Interviewer: What is the target, and where does the antibody sit?

Designer: It is the addiction module toxin RelE from unclassified Candidatus Peregrinibacteria. The site spans its C-terminal helix and neighbouring strands and loops. Structures and binding effects here are computed estimates, not measurements.

Interviewer: The target sequence is: MMQILITRYFLQQAKKLKRKFPHLKEDLIKNLESFVPGNEIHIKKSIFKIRIKSQDLNKGKSGGLRSYVYLYQQKNLIIPICIYFKSEQESITEKVLDFHSKKTLEEIITKIAG

The starting Fv, numbered sequentially along each chain, is: VH: EVKLHQSGAELVNPGASVKISCKAPGYGFRVLFTEWVKQRPGHGLEWIGEIQPYKGKTNYNEKFKDKATFTADTSSNTAYMQLSSLTSDDSAVYYCAKSLVVYWGQGTTVTVSS VL: DIELTQSPSSMYASLGERVTITCKASQDIDENLNWFQQKPGKSPKTLIYHADYLFDGVPSRFSGSGSGQDYSLIISSLEFEDMGIYYCLQNFSYPNTFGGGTKLELK

Co-folded model of the target and the binder:
């Protein structure tokens, strides 16, 4: 069974989308639980780009929410890095992805320091 | 500063068993694996395997599957490695690590008399 | 098993010198590589994770680079406290494996 680890850093990003996507948490979890790496776009560093199917989007609209996730397949662990609404942000650059990735992993790594 | 706290040094007879503990401070990392690593003088580092404390899931390096047994006590945030049928080749410093092999314990020296 | 070959196995360098240590994997590990420093009698300390992310508290003279099979640890200007043994680790595919180490000594 795939385990989902959600950071505070990711939650801060998700809060910015709550107004448009009141069911974001539910939709995110459903999409992550159904994750199959062969069906998703591999980027680098075990990061995959996924589409989040949202119940808050109008019928007929595609490609609304995008998320990048770490997949630690050997450990059955998936960690969302960032999320954005495509119509507000065309795409993210590799440097922006690396920034989000680093912030996500820093939080995970430092949680032991607790 | 993060400290994984390991049990003290062991001097043991050939053929005996020893059980090493690794206590992690904090919570939230029960879902992440505790890694075990062997270091003999002049031989570098060898990955023994890992345990996920929450679920008790284990992954062993094939070289150590008949030597090491992992357990965990989630109520005390403590992981254990038992080494059995000790020989002089088992004399080493043993480390635990967590957070994707980023935080390390102080090491436990095991000396098998012969 | 993924083999990690570190080069050199040992080296001497002068204070202020730029030092490069390499780690070559036997297959593509998709930048899932950590670098550690170990001083005598001490546990390893993480310097770099995910090929090029500097661990918090590590001096900025340390950096990592690489992709695919070829990775490097770079010390831009060697300092006395940088003496020790450096290891790489891949955590891409079981079993996780370490490089053989690179011993760095003051010339």

The first candidate puts tyrosine in place of heavy Ser99, which rests against target Ile109, and arginine in place of light Phe92, whose backbone hydrogen-bonds to target Gln74. Is the predicted effect on affinity positive, negative or null?

Designer: Negative. No reliable pose emerges, and neither swap can be blamed individually.

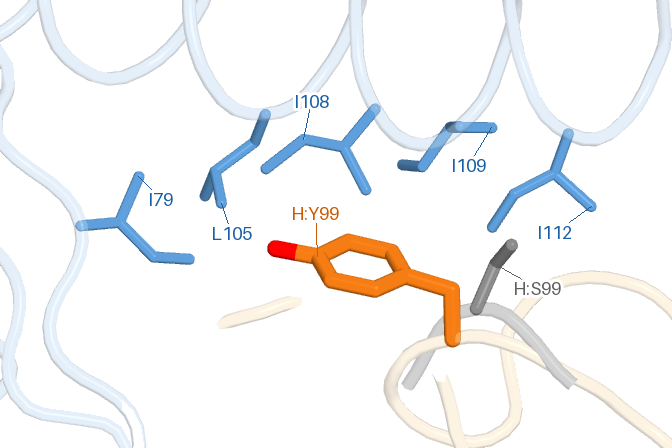
Heavy Ser99 (old side chain, gray) to tyrosine (new, orange), near target Ile108, Ile109 and Ile112 (blue). These views use one predicted model apiece and draw its polar contacts as dashes; the discussion ignores those that don't recur across predictions.

Interviewer: Light Asp30 hydrogen-bonds to target His42 and the Lys45–Ser46 backbone, while light Tyr49 lies against target Leu105 and Ile109. Does leucine in place of Asp30, with arginine in place of Tyr49, hurt binding?

Designer: Yes, predicted binding suffers badly, and the pose is uncertain. Leucine's side chain cannot hydrogen-bond and arginine brings charge to a greasy patch, so either could be responsible.

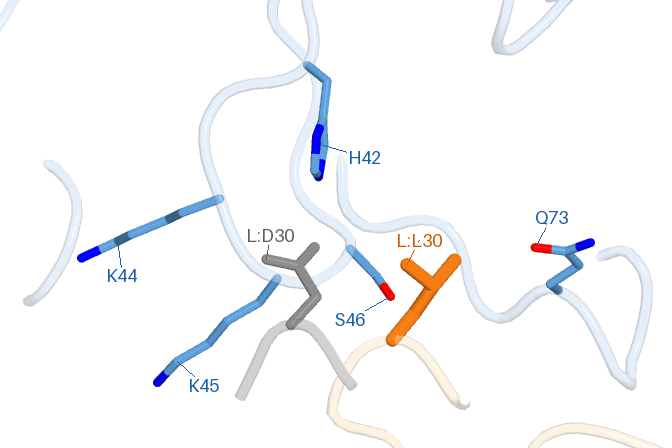
Light Asp30 to leucine, with target His42, Lys45 and Ser46.

Interviewer: With only glutamine in place of heavy Ser99, beside target Ile109, which way does binding move?

Designer: Downward, in the prediction, again without a dependable pose. Space beside the helix may be tight.

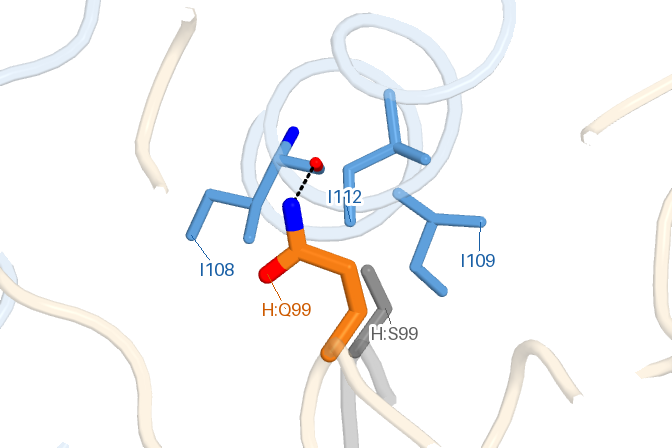
Heavy Ser99 to glutamine, with target Ile108, Ile109 and Ile112.

Interviewer: Heavy Leu32 leans on target Ile108. What does aspartate in its place do to affinity?

Designer: It raises predicted affinity, giving a new lead. Asp32 only grazes target Ile112, but heavy Phe29 and Val31 gain packing against target Leu5 and Leu77 respectively, while heavy Ser99 loses its packing on Ile109. The benefit may come from the CDR-H1 loop settling differently.

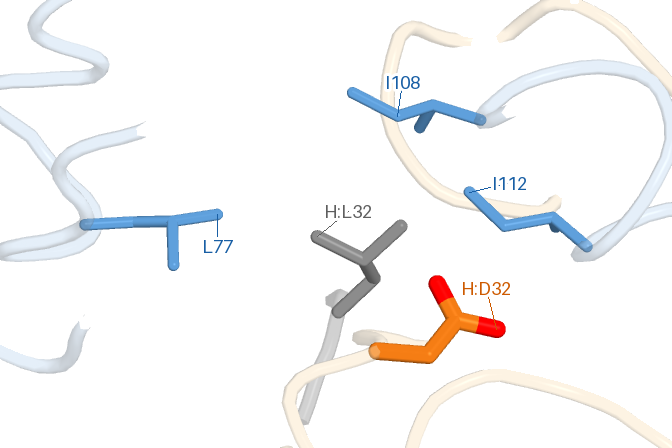
Heavy Leu32 to aspartate, with target Leu77, Ile108 and Ile112.

Interviewer: Light Phe92 now just brushes target Ser46 and Gln74. Does lysine in its place compromise recognition?

Designer: Yes, modelled recognition declines. Lysine only skims target Gln73 and Gln74, so the contacts explain little. Positive charge may be unwelcome near this lysine-rich surface.

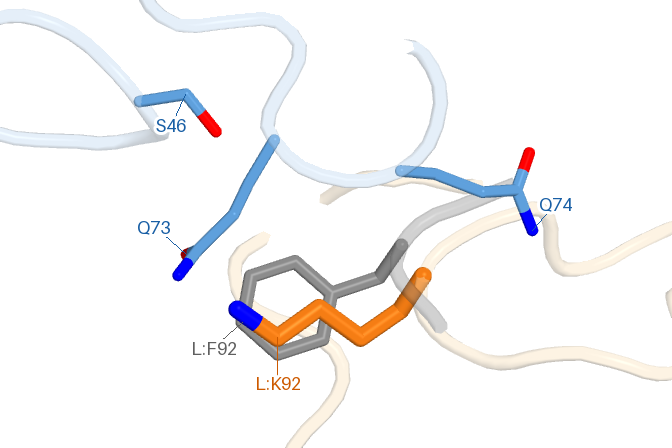
Light Phe92 to lysine, with target Ser46, Gln73 and Gln74.

Interviewer: Light Tyr53 covers target Lys45, Lys102 and Leu105 and hydrogen-bonds to Ser101. What is the effect of proline in its place?

Designer: Strongly negative for predicted affinity. Proline hardly reaches Lys45, and hydrogen bonds vanish from light His50 to target Tyr70 and from light Tyr94 to target Gln74's backbone. The broad ring and its hydroxyl probably anchor this edge.

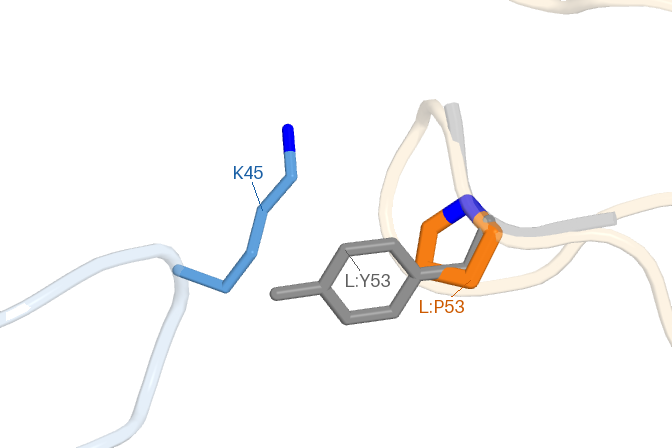
Light Tyr53 to proline, with target Lys45.

Interviewer: Heavy Phe29 contacts target Leu5, Ile108 and Lys111, and heavy Phe33 contacts target Lys75. Does tryptophan in place of Phe29, with isoleucine in place of Phe33, hurt binding?

Designer: Yes, computed binding weakens. The pose shifts, with Trp29 on target Ile6 and Leu11 and Ile33 just reaching Leu5. Some contacts form elsewhere, but heavy Glu35 and Glu50 lose their salt bridges to target Lys75, a plausible cost of the pair.

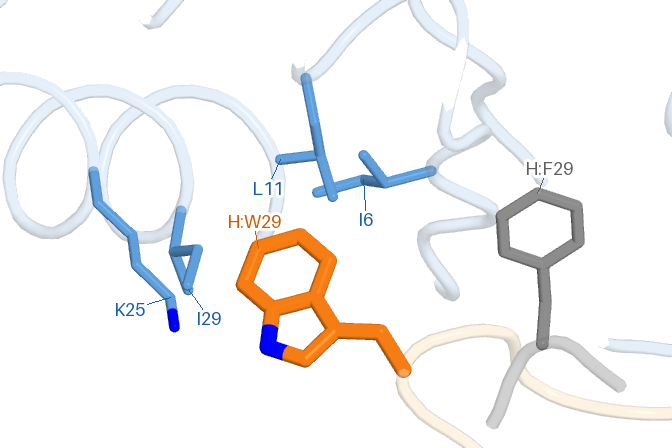
Heavy Phe29 to tryptophan, with target Ile6 and Leu11.

Interviewer: And with just leucine in place of heavy Phe33, Lys75's neighbour, which direction does binding take?

Designer: It is predicted to fall. Leucine settles on target Leu5 instead, and heavy Phe29 loses its packing on target Leu5, Ile108 and Lys111. Contacts gained elsewhere apparently do not compensate.

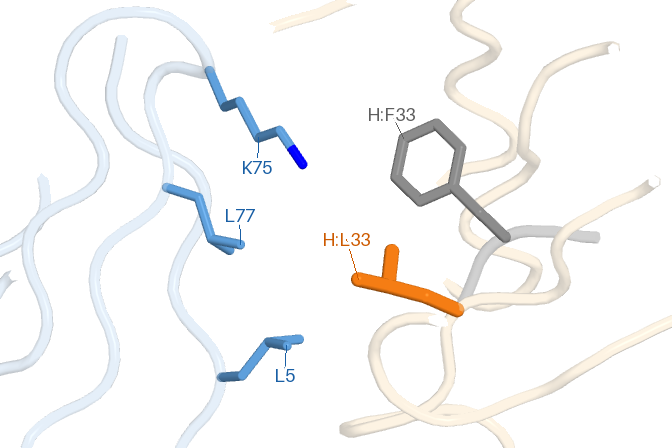
Heavy Phe33 to leucine, with target Leu5, Lys75 and Leu77.

Interviewer: Heavy Gln52 hydrogen-bonds to target Gln3. What does histidine in its place do?

Designer: It lowers expected affinity. Histidine finds no lasting contact, perhaps because its ring cannot reproduce the flexible amide's reach.

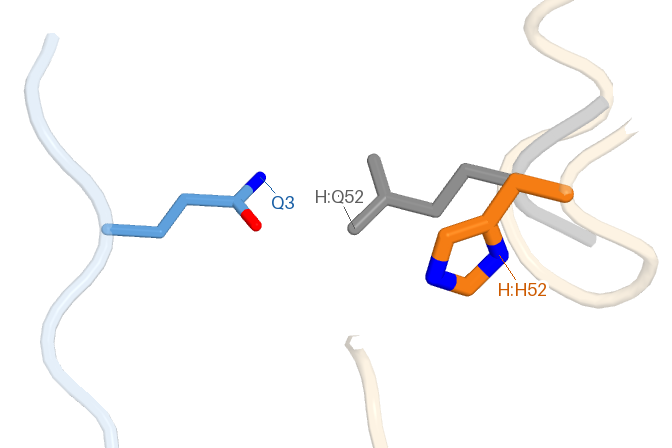
Heavy Gln52 to histidine, with target Gln3.

Interviewer: Heavy Tyr27 has no consistent target contact. Does serine in its place compromise recognition?

Designer: Yes, by the prediction. Serine brushes target Ile112, while heavy Lys98 stops packing against that residue. The tyrosine may support the neighbouring loops indirectly.

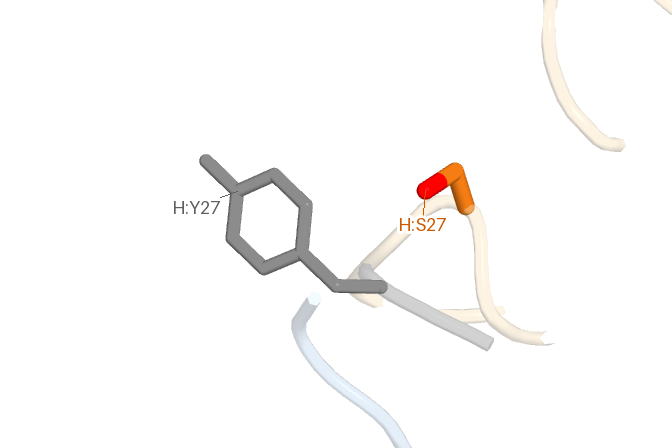
Heavy Tyr27 to serine, with no target residue close enough to draw.

Interviewer: Heavy Asp32 grazes target Ile112. Is valine in its place positive, negative or null?

Designer: Negative for modelled binding. Valine does pack against Ile112, but heavy Phe29 loses target Ile108 and Lys111, and heavy Val31 loses target Leu77. As with leucine, a hydrophobic residue here seems to cost its neighbours their fit.

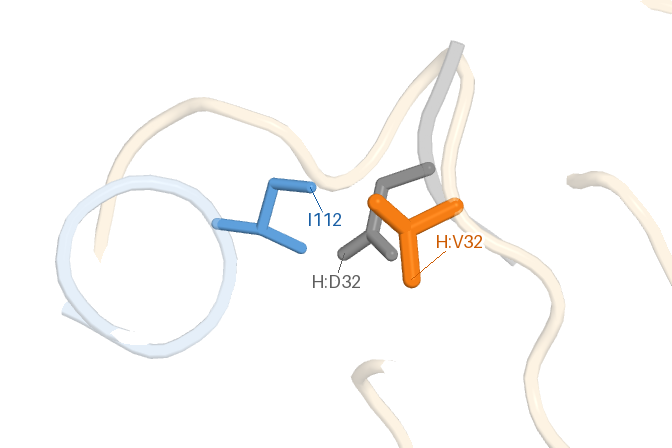
Heavy Asp32 to valine, with target Ile112.

Interviewer: Does aspartate in place of heavy Phe33, which lies against target Lys75, hurt binding?

Designer: No, predicted binding is essentially unchanged, and the current lead keeps phenylalanine. Aspartate stays against Lys75 and adds a salt bridge, while heavy Ser99 gains packing and a hydrogen bond with target Ile109. Engaging Lys75, by ring or by charge, may be what counts.

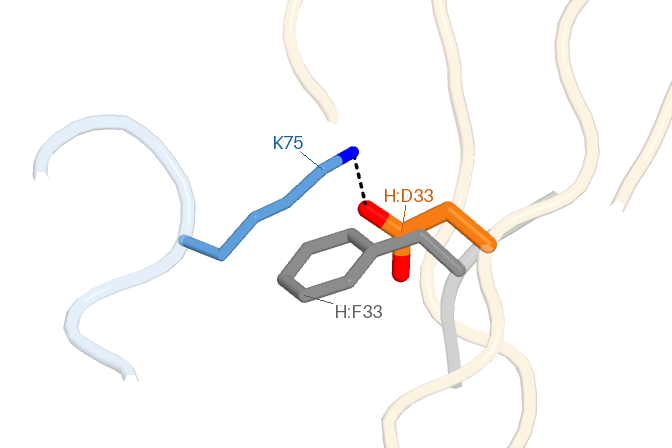
Heavy Phe33 to aspartate, with target Lys75.

Interviewer: Heavy Ser99 only lightly contacts target Lys75 and Ile112 in the current lead. Which way does glycine in its place move binding?

Designer: Upward in the model, so glycine is kept. It skims target Ile109 and Ile112, and light Asp30 gains packing on target Lys44. Yet heavy Leu100 leaves target Tyr72 and two light-chain hydrogen bonds disappear, so contacts don't explain the gain. Given the tyrosine and glutamine results, small size may help.

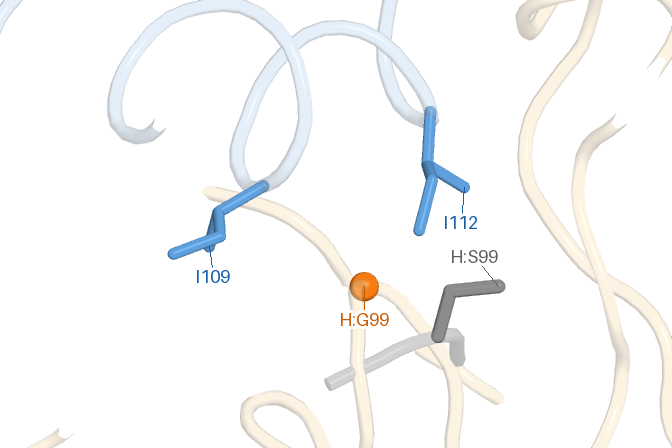
Heavy Ser99 to glycine, with target Ile109 and Ile112.

Interviewer: Light Glu31 packs and forms a salt bridge with target Lys45, and light Asn32 hydrogen-bonds to target Ser46. What does serine in place of Glu31, with leucine in place of Asn32, do?

Designer: It raises predicted affinity, and both swaps join the current lead. Ser31 still meets Lys45, Leu32 lies against target Ser46 and Tyr72, and heavy Leu100 gains target Tyr72, Lys75 and Ile112. Better hydrophobic packing may outweigh the lost salt bridge and hydrogen bonds, though the credit belongs to the pair.

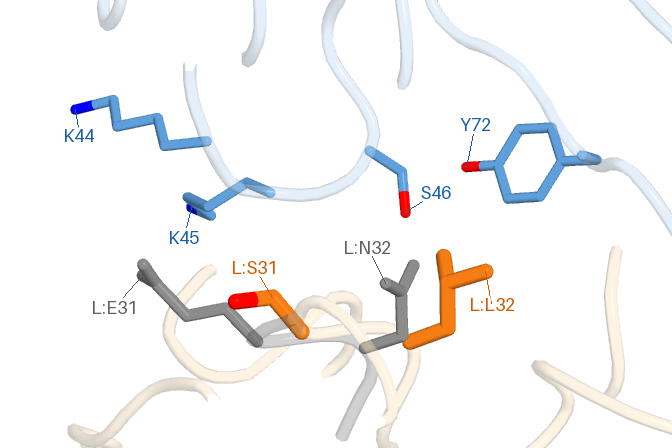
Light Glu31 to serine and Asn32 to leucine, with target Lys45, Ser46 and Tyr72.

Interviewer: Heavy Val31 sits against target Gln3, Leu5 and Leu77. Does tryptophan in its place compromise recognition?

Designer: No, computed recognition is about the same, and valine stays. Tryptophan moves to target Ile112, which heavy Leu100 loses, and light Phe92 gains a backbone hydrogen bond to target Gln74. It looks like an even trade.

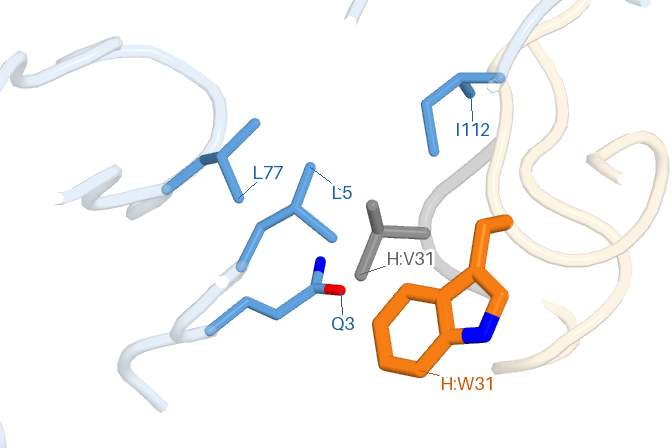
Heavy Val31 to tryptophan, with target Gln3, Leu5, Leu77 and Ile112.

Interviewer: Which design comes out best overall?

Designer: The one carrying heavy Asp32 and Gly99 with light Ser31 and Leu32. It is predicted to bind far better than the start, with a confidently modelled interface.

Its sequence is: VH: EVKLHQSGAELVNPGASVKISCKAPGYGFRVDFTEWVKQRPGHGLEWIGEIQPYKGKTNYNEKFKDKATFTADTSSNTAYMQLSSLTSDDSAVYYCAKGLVVYWGQGTTVTVSS VL: DIELTQSPSSMYASLGERVTITCKASQDIDSLLNWFQQKPGKSPKTLIYHADYLFDGVPSRFSGSGSGQDYSLIISSLEFEDMGIYYCLQNFSYPNTFGGGTKLELK

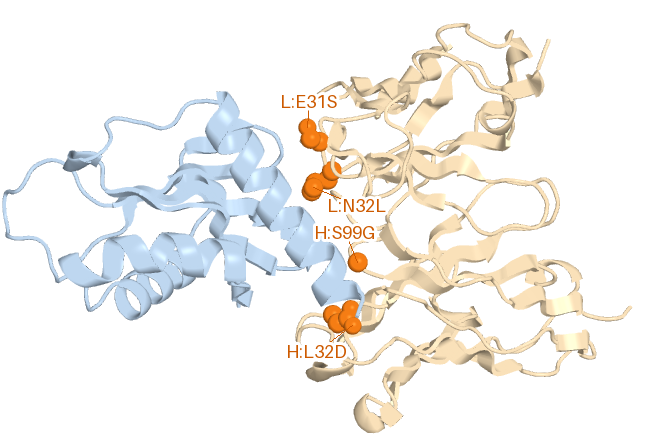
The final complex, target pale blue and binder pale orange, with side chains changed from the start as orange spheres.

Interviewer: What does this target want from a binder?

Designer: The predictions favor acidic partners for target Lys75, supplied by heavy Glu35 and Glu50, with phenylalanine or aspartate at heavy 33. The target's helix suits aromatic and hydrophobic cover from light Tyr49 and Tyr53 and heavy Phe29, while its Tyr72 takes leucines at light 32 and heavy 100. Polar contacts complete the interface: light Asp30 and Asp52 around target Lys45, and heavy Gln52 at target Gln3.

They also favor keeping heavy Tyr27, with aspartate at heavy 32 and glycine at heavy 99. Avoid larger side chains at heavy 99, leucine or valine at heavy 32, leucine at heavy 33, positive charge at light 92 and proline at light 53.